Student: What does the starting design look like, and how does it sit?

Tutor: It is a nanobody against an excisionase family DNA binding domain-containing protein from Thermus. All structures and binding outcomes here are computed, not measured.

Target: MPGELLTTEEVAKRLKISVFFVRRKIREGALPAIKLGKEWRVREEDLDLFLARFSKSPLADTAKESQ

Starting nanobody: QVQLQESGGGLVQAGGSLRLSCAASGSDAGFFRAGWYRQAPGKEREFVAGIYLDGDTYYADSVKGRFTISRDNAKNTVYLQMNSLKPEDTAVYYCAVDDGSSDDTRVGRRSAYNYWGQGTQVTVSS

The two are predicted to dock like this:
């Protein structure tokens, strides 16, 4: 579904992480963002997709793993 | 960019408890997932516990019910609460974090983590 645009401050607050860390992920190209003037905006659906990488997957993350 | 410092290790009697901490620091430090590993002398390093960004956890069978991994994102810190300690828990404990640079989605895999601490010794006497 279409989502709203979040500021980097809103992303940081939602995830309880540093805005500097959020900005680093945008700068690296890992978190998709849209530049609106001098400010970054993050689509909610892009954030959800990015964060899915770091959530427990029923298929991938329940398997026992060698070290 | 991310530096990890473990603390809280030490000597404890069997049946006792310890709480390990791992603080991530750096100018734009942060992590999405974290884990604890341990290595006893003469043994391979083994996975202990992992935690996802949303707080979901995964544990090695040998520590389930005794160890609890947790995180405090405001402090960029990961914890390992170790209860009912046994002599076989004696090892150097390493924390590891994923700052989003890894392609591996599984917290039990070493390749999921791109920063590792120097380790803290835990010794459990009988």
């Amino acid at each position: 579904m279409p989502g709203e645009l979040l500021t980097t401050e809103e992303v940081a607050k939602r995830l309880k992480i540093s805005v500097f860390f959020v900005r680093r992920k945008i700068r690296e190209g890992a978190l998709p963002a849209i530049k609106l003037g001098k400010e970054w905006r993050v689509r909610e659906e892009d954030l959800d997709l990015f964060l899915a990488r770091f959530s427990k997957s029923p298929l991938a993350d329940t398997a026992k793993e060698s070290q | 960019q991310v530096q990890l410092q473990e603390s809280g290790g030490g000597l404890v009697q069997a049946g006792g408890s310890l709480r390990l901490s791992c603080a991530a620091s750096g100018s734009d430090a942060g992590f999405f997932r974290a884990g604890w590993y341990r290595q006893a002398p003469g043994k391979e390093r083994e996975f202990v516990a992992g935690i996802y960004l949303d707080g979901d956890t995964y544990y090695a069978d040998s520590v389930k019910g005794r160890f609890t991994i947790s995180r405090d994102n405001a402090k960029n810190t990961v914890y390992l609460q170790m209860n009912s300690l046994k002599p076989e828990d004696t090892a150097v404990y390493y924390c590891a974090v994923d700052d989003g640079s890894s392609d591996d989605t599984r917290v039990g895999r070493r390749s999921a983590y791109n920063y590792w601490g120097q380790g803290t010794q835990v010794t459990v006497s009988s």

Numbering is sequential along each chain, not by an antibody scheme. In CDR1, Phe32 rests against the target's Phe21, Lys25, Phe50 and Phe54, while Asp28 forms a salt bridge with its Arg27. CDR2 runs along target residues Phe54 to Lys56. In CDR3, Asp99 pairs with the target's Arg24 and Lys25.

Student: What is the swap Asp56Lys likely to do to binding?

Tutor: Likely diminish it. The binder's Asp56, in CDR2, lies against the target's Lys56, and the variant has no reliable pose. Bringing like charges together may be the cost.

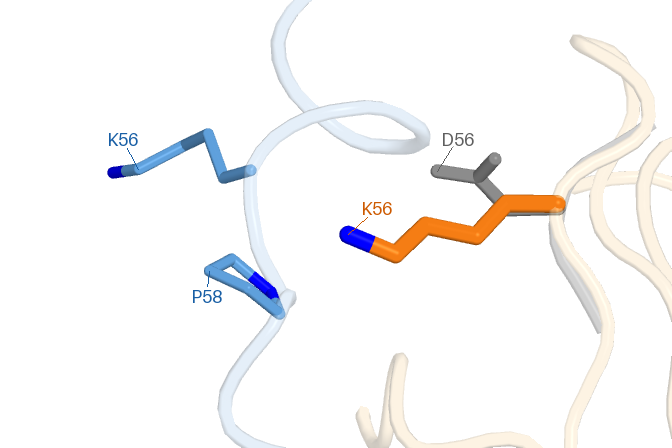
Asp56Lys near target Lys56 and Pro58, with the old side chain gray, the new one orange and target residues blue. Only one of the repeated predictions is pictured each time, with dashes for its possible hydrogen bonds; the text follows the consensus of the predictions, so the two can differ.

Student: What happens with Asp56Tyr?

Tutor: Predicted binding drops sharply, with no trustworthy pose. A bulky, neutral ring may suit the spot beside target Lys56 less well than a small acid.

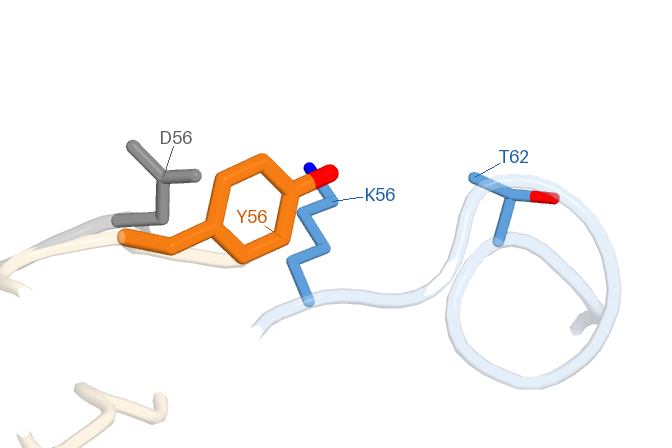
Asp56Tyr laid onto the earlier design's pose, with target Lys56 and Thr62.

Student: What consequence does combining Asp56Lys, Tyr58Asn and Asp103Arg have?

Tutor: Little; predicted binding is about unchanged. The new lysine still touches target Lys56, and Asn58 hydrogen-bonds to that residue, whereas Tyr58 only grazed target residues 61 to 63. Position 103, in CDR3, has no stable contact either way. The companion swaps seem to offset the lysine, so an acid at 56 is not indispensable.

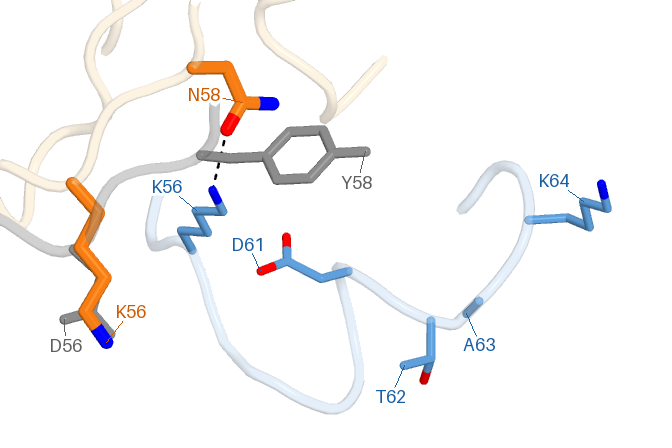
Tyr58Asn and Asp56Lys with target Lys56, Asp61, Thr62, Ala63 and Lys64.

Student: Do Arg33Leu, Asp98Asn and Gly108Ser make a better or worse binder?

Tutor: A better one in the predictions, and this becomes the best design so far. Leu33 keeps arginine's contact with target Phe54, Asn98 still only brushes that ring, and Ser108 settles against target Ser66. Binder Thr105 gains contact with target Arg53 and Phe54 and hydrogen-bonds to the Arg53 backbone, while Gly100 loses its bond to Arg53. Leucine plausibly suits an aromatic neighbor on a positively charged surface, but no swap can be credited alone.

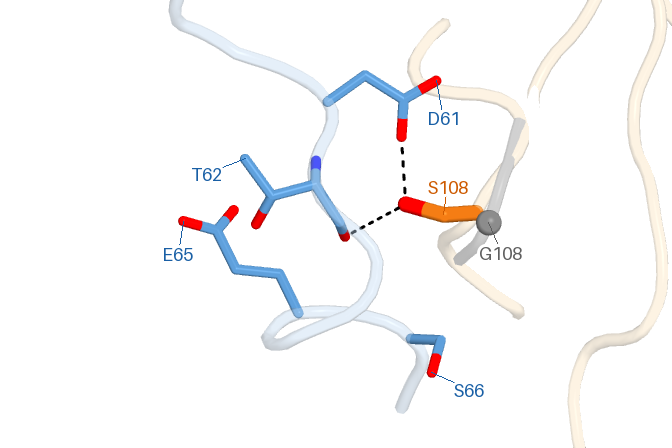
Gly108Ser with target Asp61, Thr62, Glu65 and Ser66.

Student: How does predicted affinity change with Tyr52Ser and Thr105Ser?

Tutor: It falls steeply, and the pose becomes uncertain. Tyr52 lies along the target's Ser55 and Lys56 and hydrogen-bonds to its Asp61. Serine lacks that reach, and at 105 it removes a methyl group near target Arg53 and Phe54. Either loss could matter.

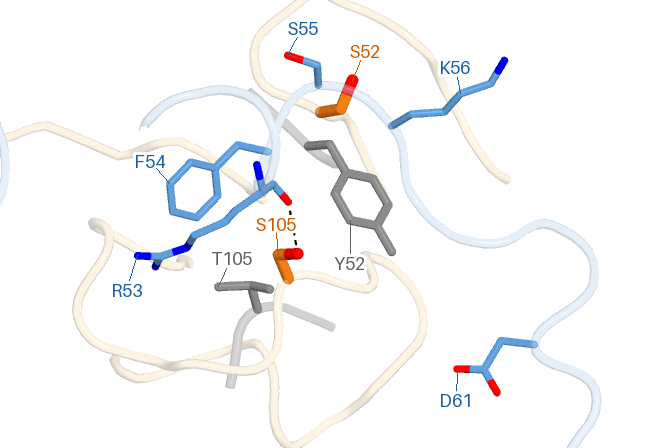
Thr105Ser and Tyr52Ser with target Arg53, Phe54, Ser55, Lys56 and Asp61.

Student: What is Arg106Val likely to do?

Tutor: Likely next to nothing, so it is not kept. Both side chains touch target Ala60, suggesting that this CDR3 position needs neither length nor charge.

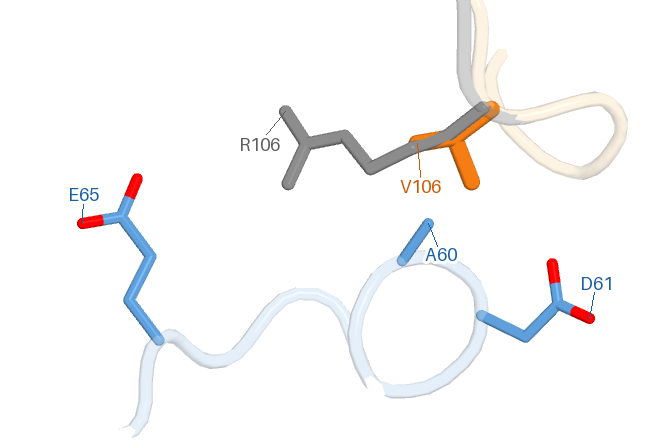
Arg106Val with target Ala60, Asp61 and Glu65.

Student: What happens with Tyr58Phe and Asp99Tyr?

Tutor: Predicted binding decreases greatly, and no dependable pose emerges. Phenylalanine lacks the hydroxyl that Tyr58 now offers the backbone of target Ala63. Tyrosine at 99 cannot form salt bridges with target Arg24 and Lys25, which is the likelier cost, though it is not isolated.

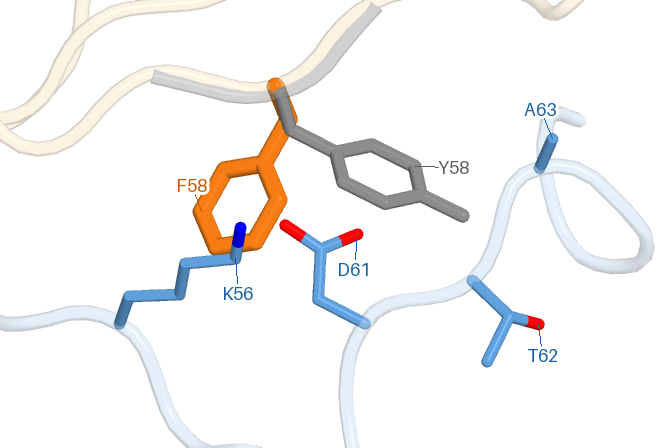
Tyr58Phe laid onto the earlier design's pose, with target Lys56, Asp61, Thr62 and Ala63.

Student: What consequence do Gly100Thr and Thr105Asp have?

Tutor: Modelled binding becomes much weaker, with the pose unresolved. Gly100 skims the target's Lys25, Arg53 and Phe54, where a branched side chain may not fit. Aspartate at 105 would put a charge where threonine meets target Phe54.

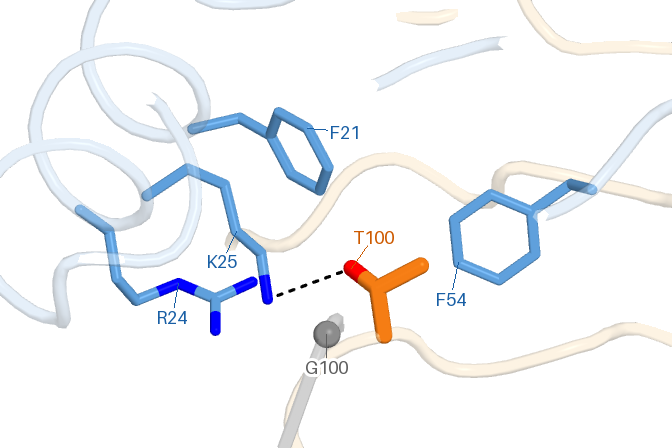
Gly100Thr with target Phe21, Arg24, Lys25 and Phe54.

Student: Do Tyr58Asn and Asp103Arg, with Asp56 retained, make a better or worse binder?

Tutor: A better one, as predicted, and both are carried forward. Asn58 gives up tyrosine's contacts with target Asp61 and Ala63 without gaining stable replacements, and position 103 only grazes target Arg53 before and after. The contacts do not explain the gain.

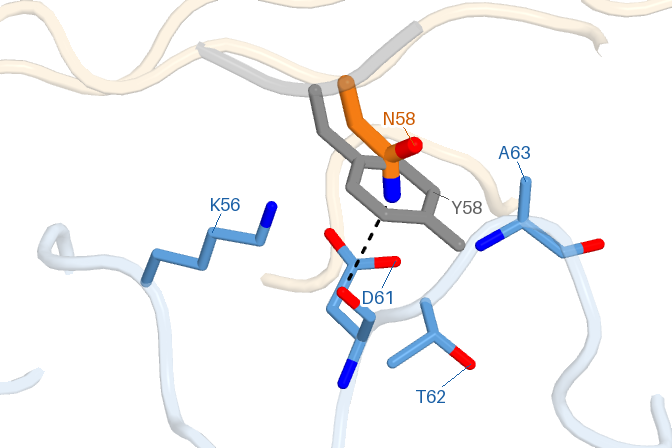
Tyr58Asn with target Lys56, Asp61, Thr62 and Ala63.

Student: How does predicted affinity respond to Tyr52His and Asn98Ser?

Tutor: It falls a long way. His52 still lies along target residues 54 to 56, but hydrogen-bonds to the Phe54 backbone instead of Asp61. Ser98 loses a faint contact with Phe54, and the binder's Leu53 leaves target Leu51. The smaller ring may seat CDR2 less well.

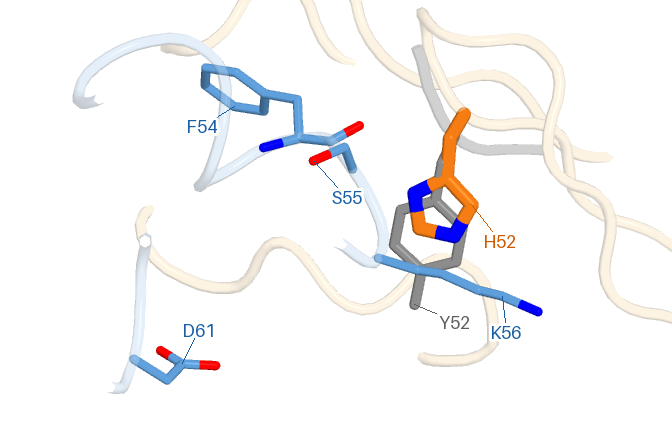
Tyr52His with target Phe54, Ser55, Lys56 and Asp61.

Student: What are Leu33Pro and Asp56Asn likely to do?

Tutor: Likely diminish binding severely; no convincing pose remains. Proline could distort the backbone where Leu33 meets target Phe54, and asparagine removes the negative charge beside target Lys56.

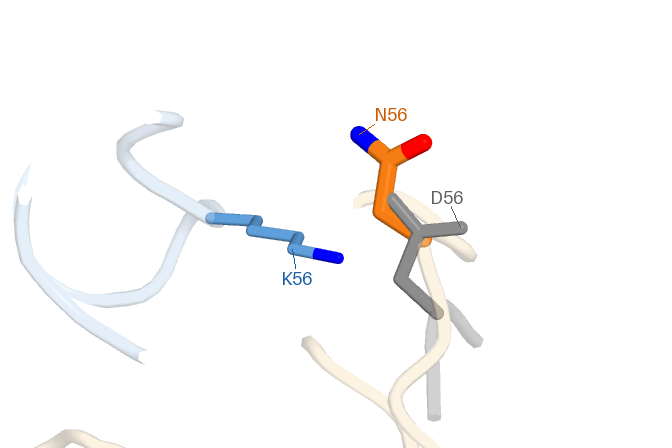
Asp56Asn with target Lys56.

Student: What happens with Tyr52Ile, Ser102Tyr and Arg106Tyr?

Tutor: Predicted binding decreases heavily, without a reliable pose. Isoleucine lacks the ring and hydroxyl that Tyr52 presents to target residues 54 to 56 and Asp61. Tyrosines add bulk at 102, whose backbone bonds to target Arg53, and at 106, which hardly meets the target. Their effects cannot be separated.

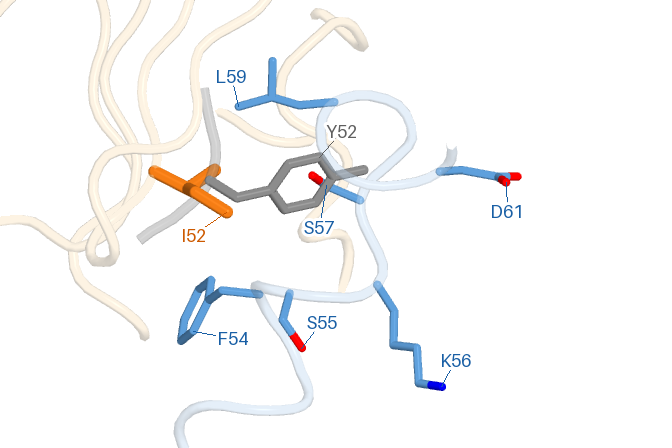
Tyr52Ile with target Phe54, Ser55, Lys56, Ser57, Leu59 and Asp61.

Student: What consequence does Leu53Phe have?

Tutor: Predicted binding becomes much stronger, making this the best design so far. Phenylalanine keeps leucine's contacts with target Leu51 and Phe54, including the backbone-to-backbone hydrogen bond with Phe54, and also reaches target Leu15 and Ile17. The larger ring probably fills this hydrophobic patch more completely, and here a single swap earns the credit.

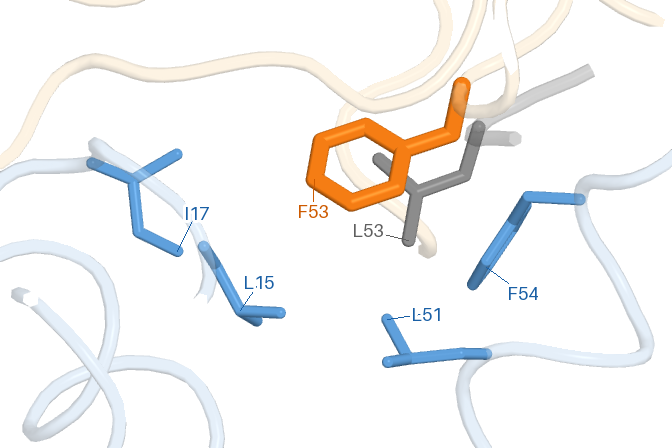
Leu53Phe with target Leu15, Ile17, Leu51 and Phe54.

Student: Do Asp28Ser and Gly100Thr give a better or worse binder?

Tutor: A far worse one in the predictions, with an uncertain pose. Asp28 rests on target Phe20 and forms salt bridges with its Arg24 and Arg27, which serine cannot do. Threonine at 100 may also crowd the interface, as suspected earlier.

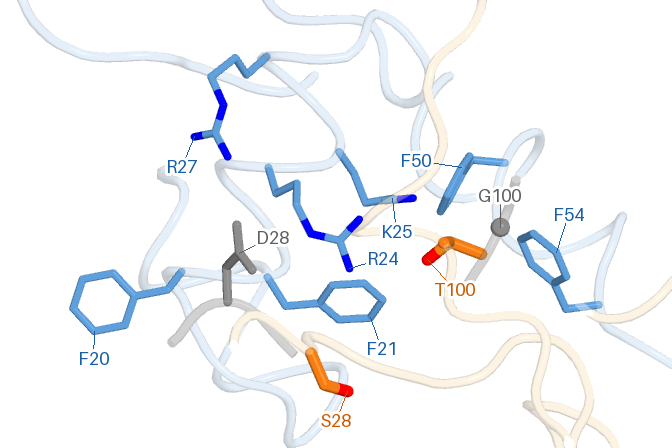
Asp28Ser and Gly100Thr laid onto the earlier design's pose, with target Phe20, Phe21, Arg24, Lys25, Arg27, Phe50 and Phe54.

Student: What do Ala29Ser, Tyr52Phe and Thr105Ser do to predicted affinity?

Tutor: It falls sharply, and the binder shifts. Residue 52 leaves target residues 54 to 56 for target Phe21, Lys25 and Phe50. Ser29 and Ser105 have no lasting contacts, Asp28 loses target Arg24, and binder Phe53 loses target Ile17. Small chemical changes can together rearrange an interface, though which drives this is unclear.

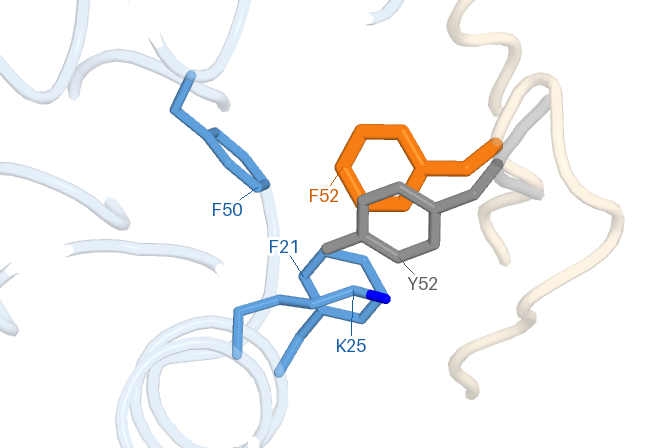
Tyr52Phe with the old binder laid onto the new pose, beside target Phe21, Lys25 and Phe50.

Student: What are Leu33Asn and Phe53Leu likely to do?

Tutor: Likely diminish binding greatly. Asn33 still touches target Phe54. Leu53 keeps the backbone bond but loses the packing against target Leu15, Ile17, Leu51 and Phe54, and Asp28 loses its salt bridge with target Arg24. This fits the value of the ring at 53, though polar Asn33 may contribute.

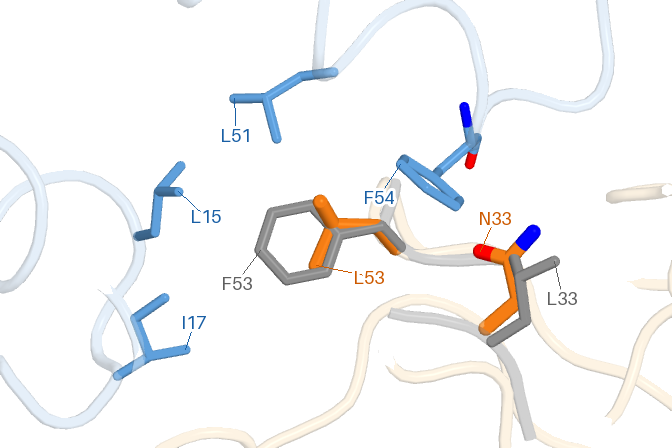
Phe53Leu and Leu33Asn with target Leu15, Ile17, Leu51 and Phe54.

Student: What happens with Leu33Trp and Arg106Glu?

Tutor: Predicted binding decreases markedly. Trp33 still meets target Phe54, and position 106 has no stable contact either way, but binder Thr105 loses its hold on target Arg53 and Phe54. The large indole may displace it, or the charge reversal may move CDR3.

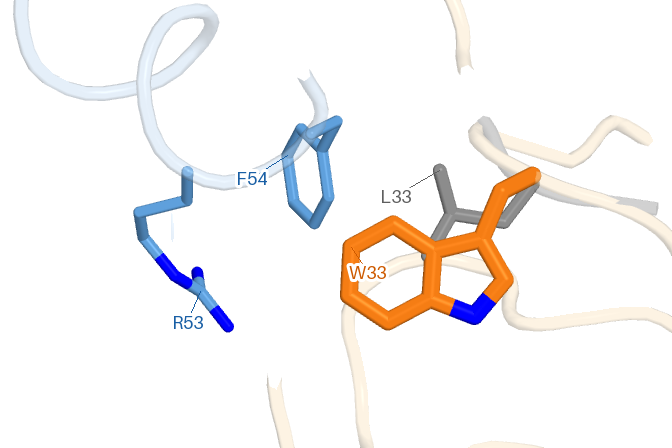
Leu33Trp with target Arg53 and Phe54.

Student: Which design comes out best overall?

Tutor: The one carrying Arg33Leu, Leu53Phe, Tyr58Asn, Asp98Asn, Asp103Arg and Gly108Ser. It has a confidently modelled interface and is predicted to bind far better than the start.

Final nanobody: QVQLQESGGGLVQAGGSLRLSCAASGSDAGFFLAGWYRQAPGKEREFVAGIYFDGDTNYADSVKGRFTISRDNAKNTVYLQMNSLKPEDTAVYYCAVNDGSSRDTRVSRRSAYNYWGQGTQVTVSS

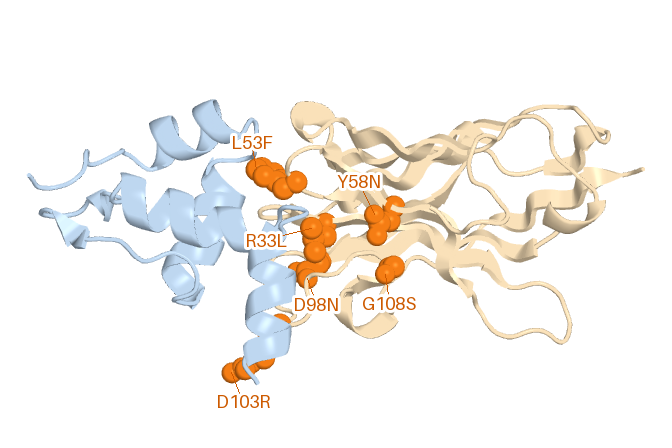
The whole final complex, target pale blue and binder pale orange, with side chains that differ from the start as orange spheres.

Student: So what does this target want from a binder?

Tutor: The predictions favor hydrophobic cover around the target's Phe54, with acids facing its basic residues. The clearest gain is phenylalanine at binder position 53, reaching target Leu15, Ile17 and Leu51. Binder Phe32, Leu33, Tyr52 and Thr105 also surround Phe54. Asp28 and Asp99 pair with the target's Arg24, Lys25 and Arg27, while Asp56, Thr57 and, in this final model, Asn58 engage its Lys56. Position 106 tolerates valine.

The predictions disfavor lysine or tyrosine alone at binder position 56. They also argue against replacing Tyr52 or Thr105, removing the acids at 28 and 99, enlarging Gly100, or putting proline, asparagine or tryptophan at 33, although those warnings all come from combined swaps.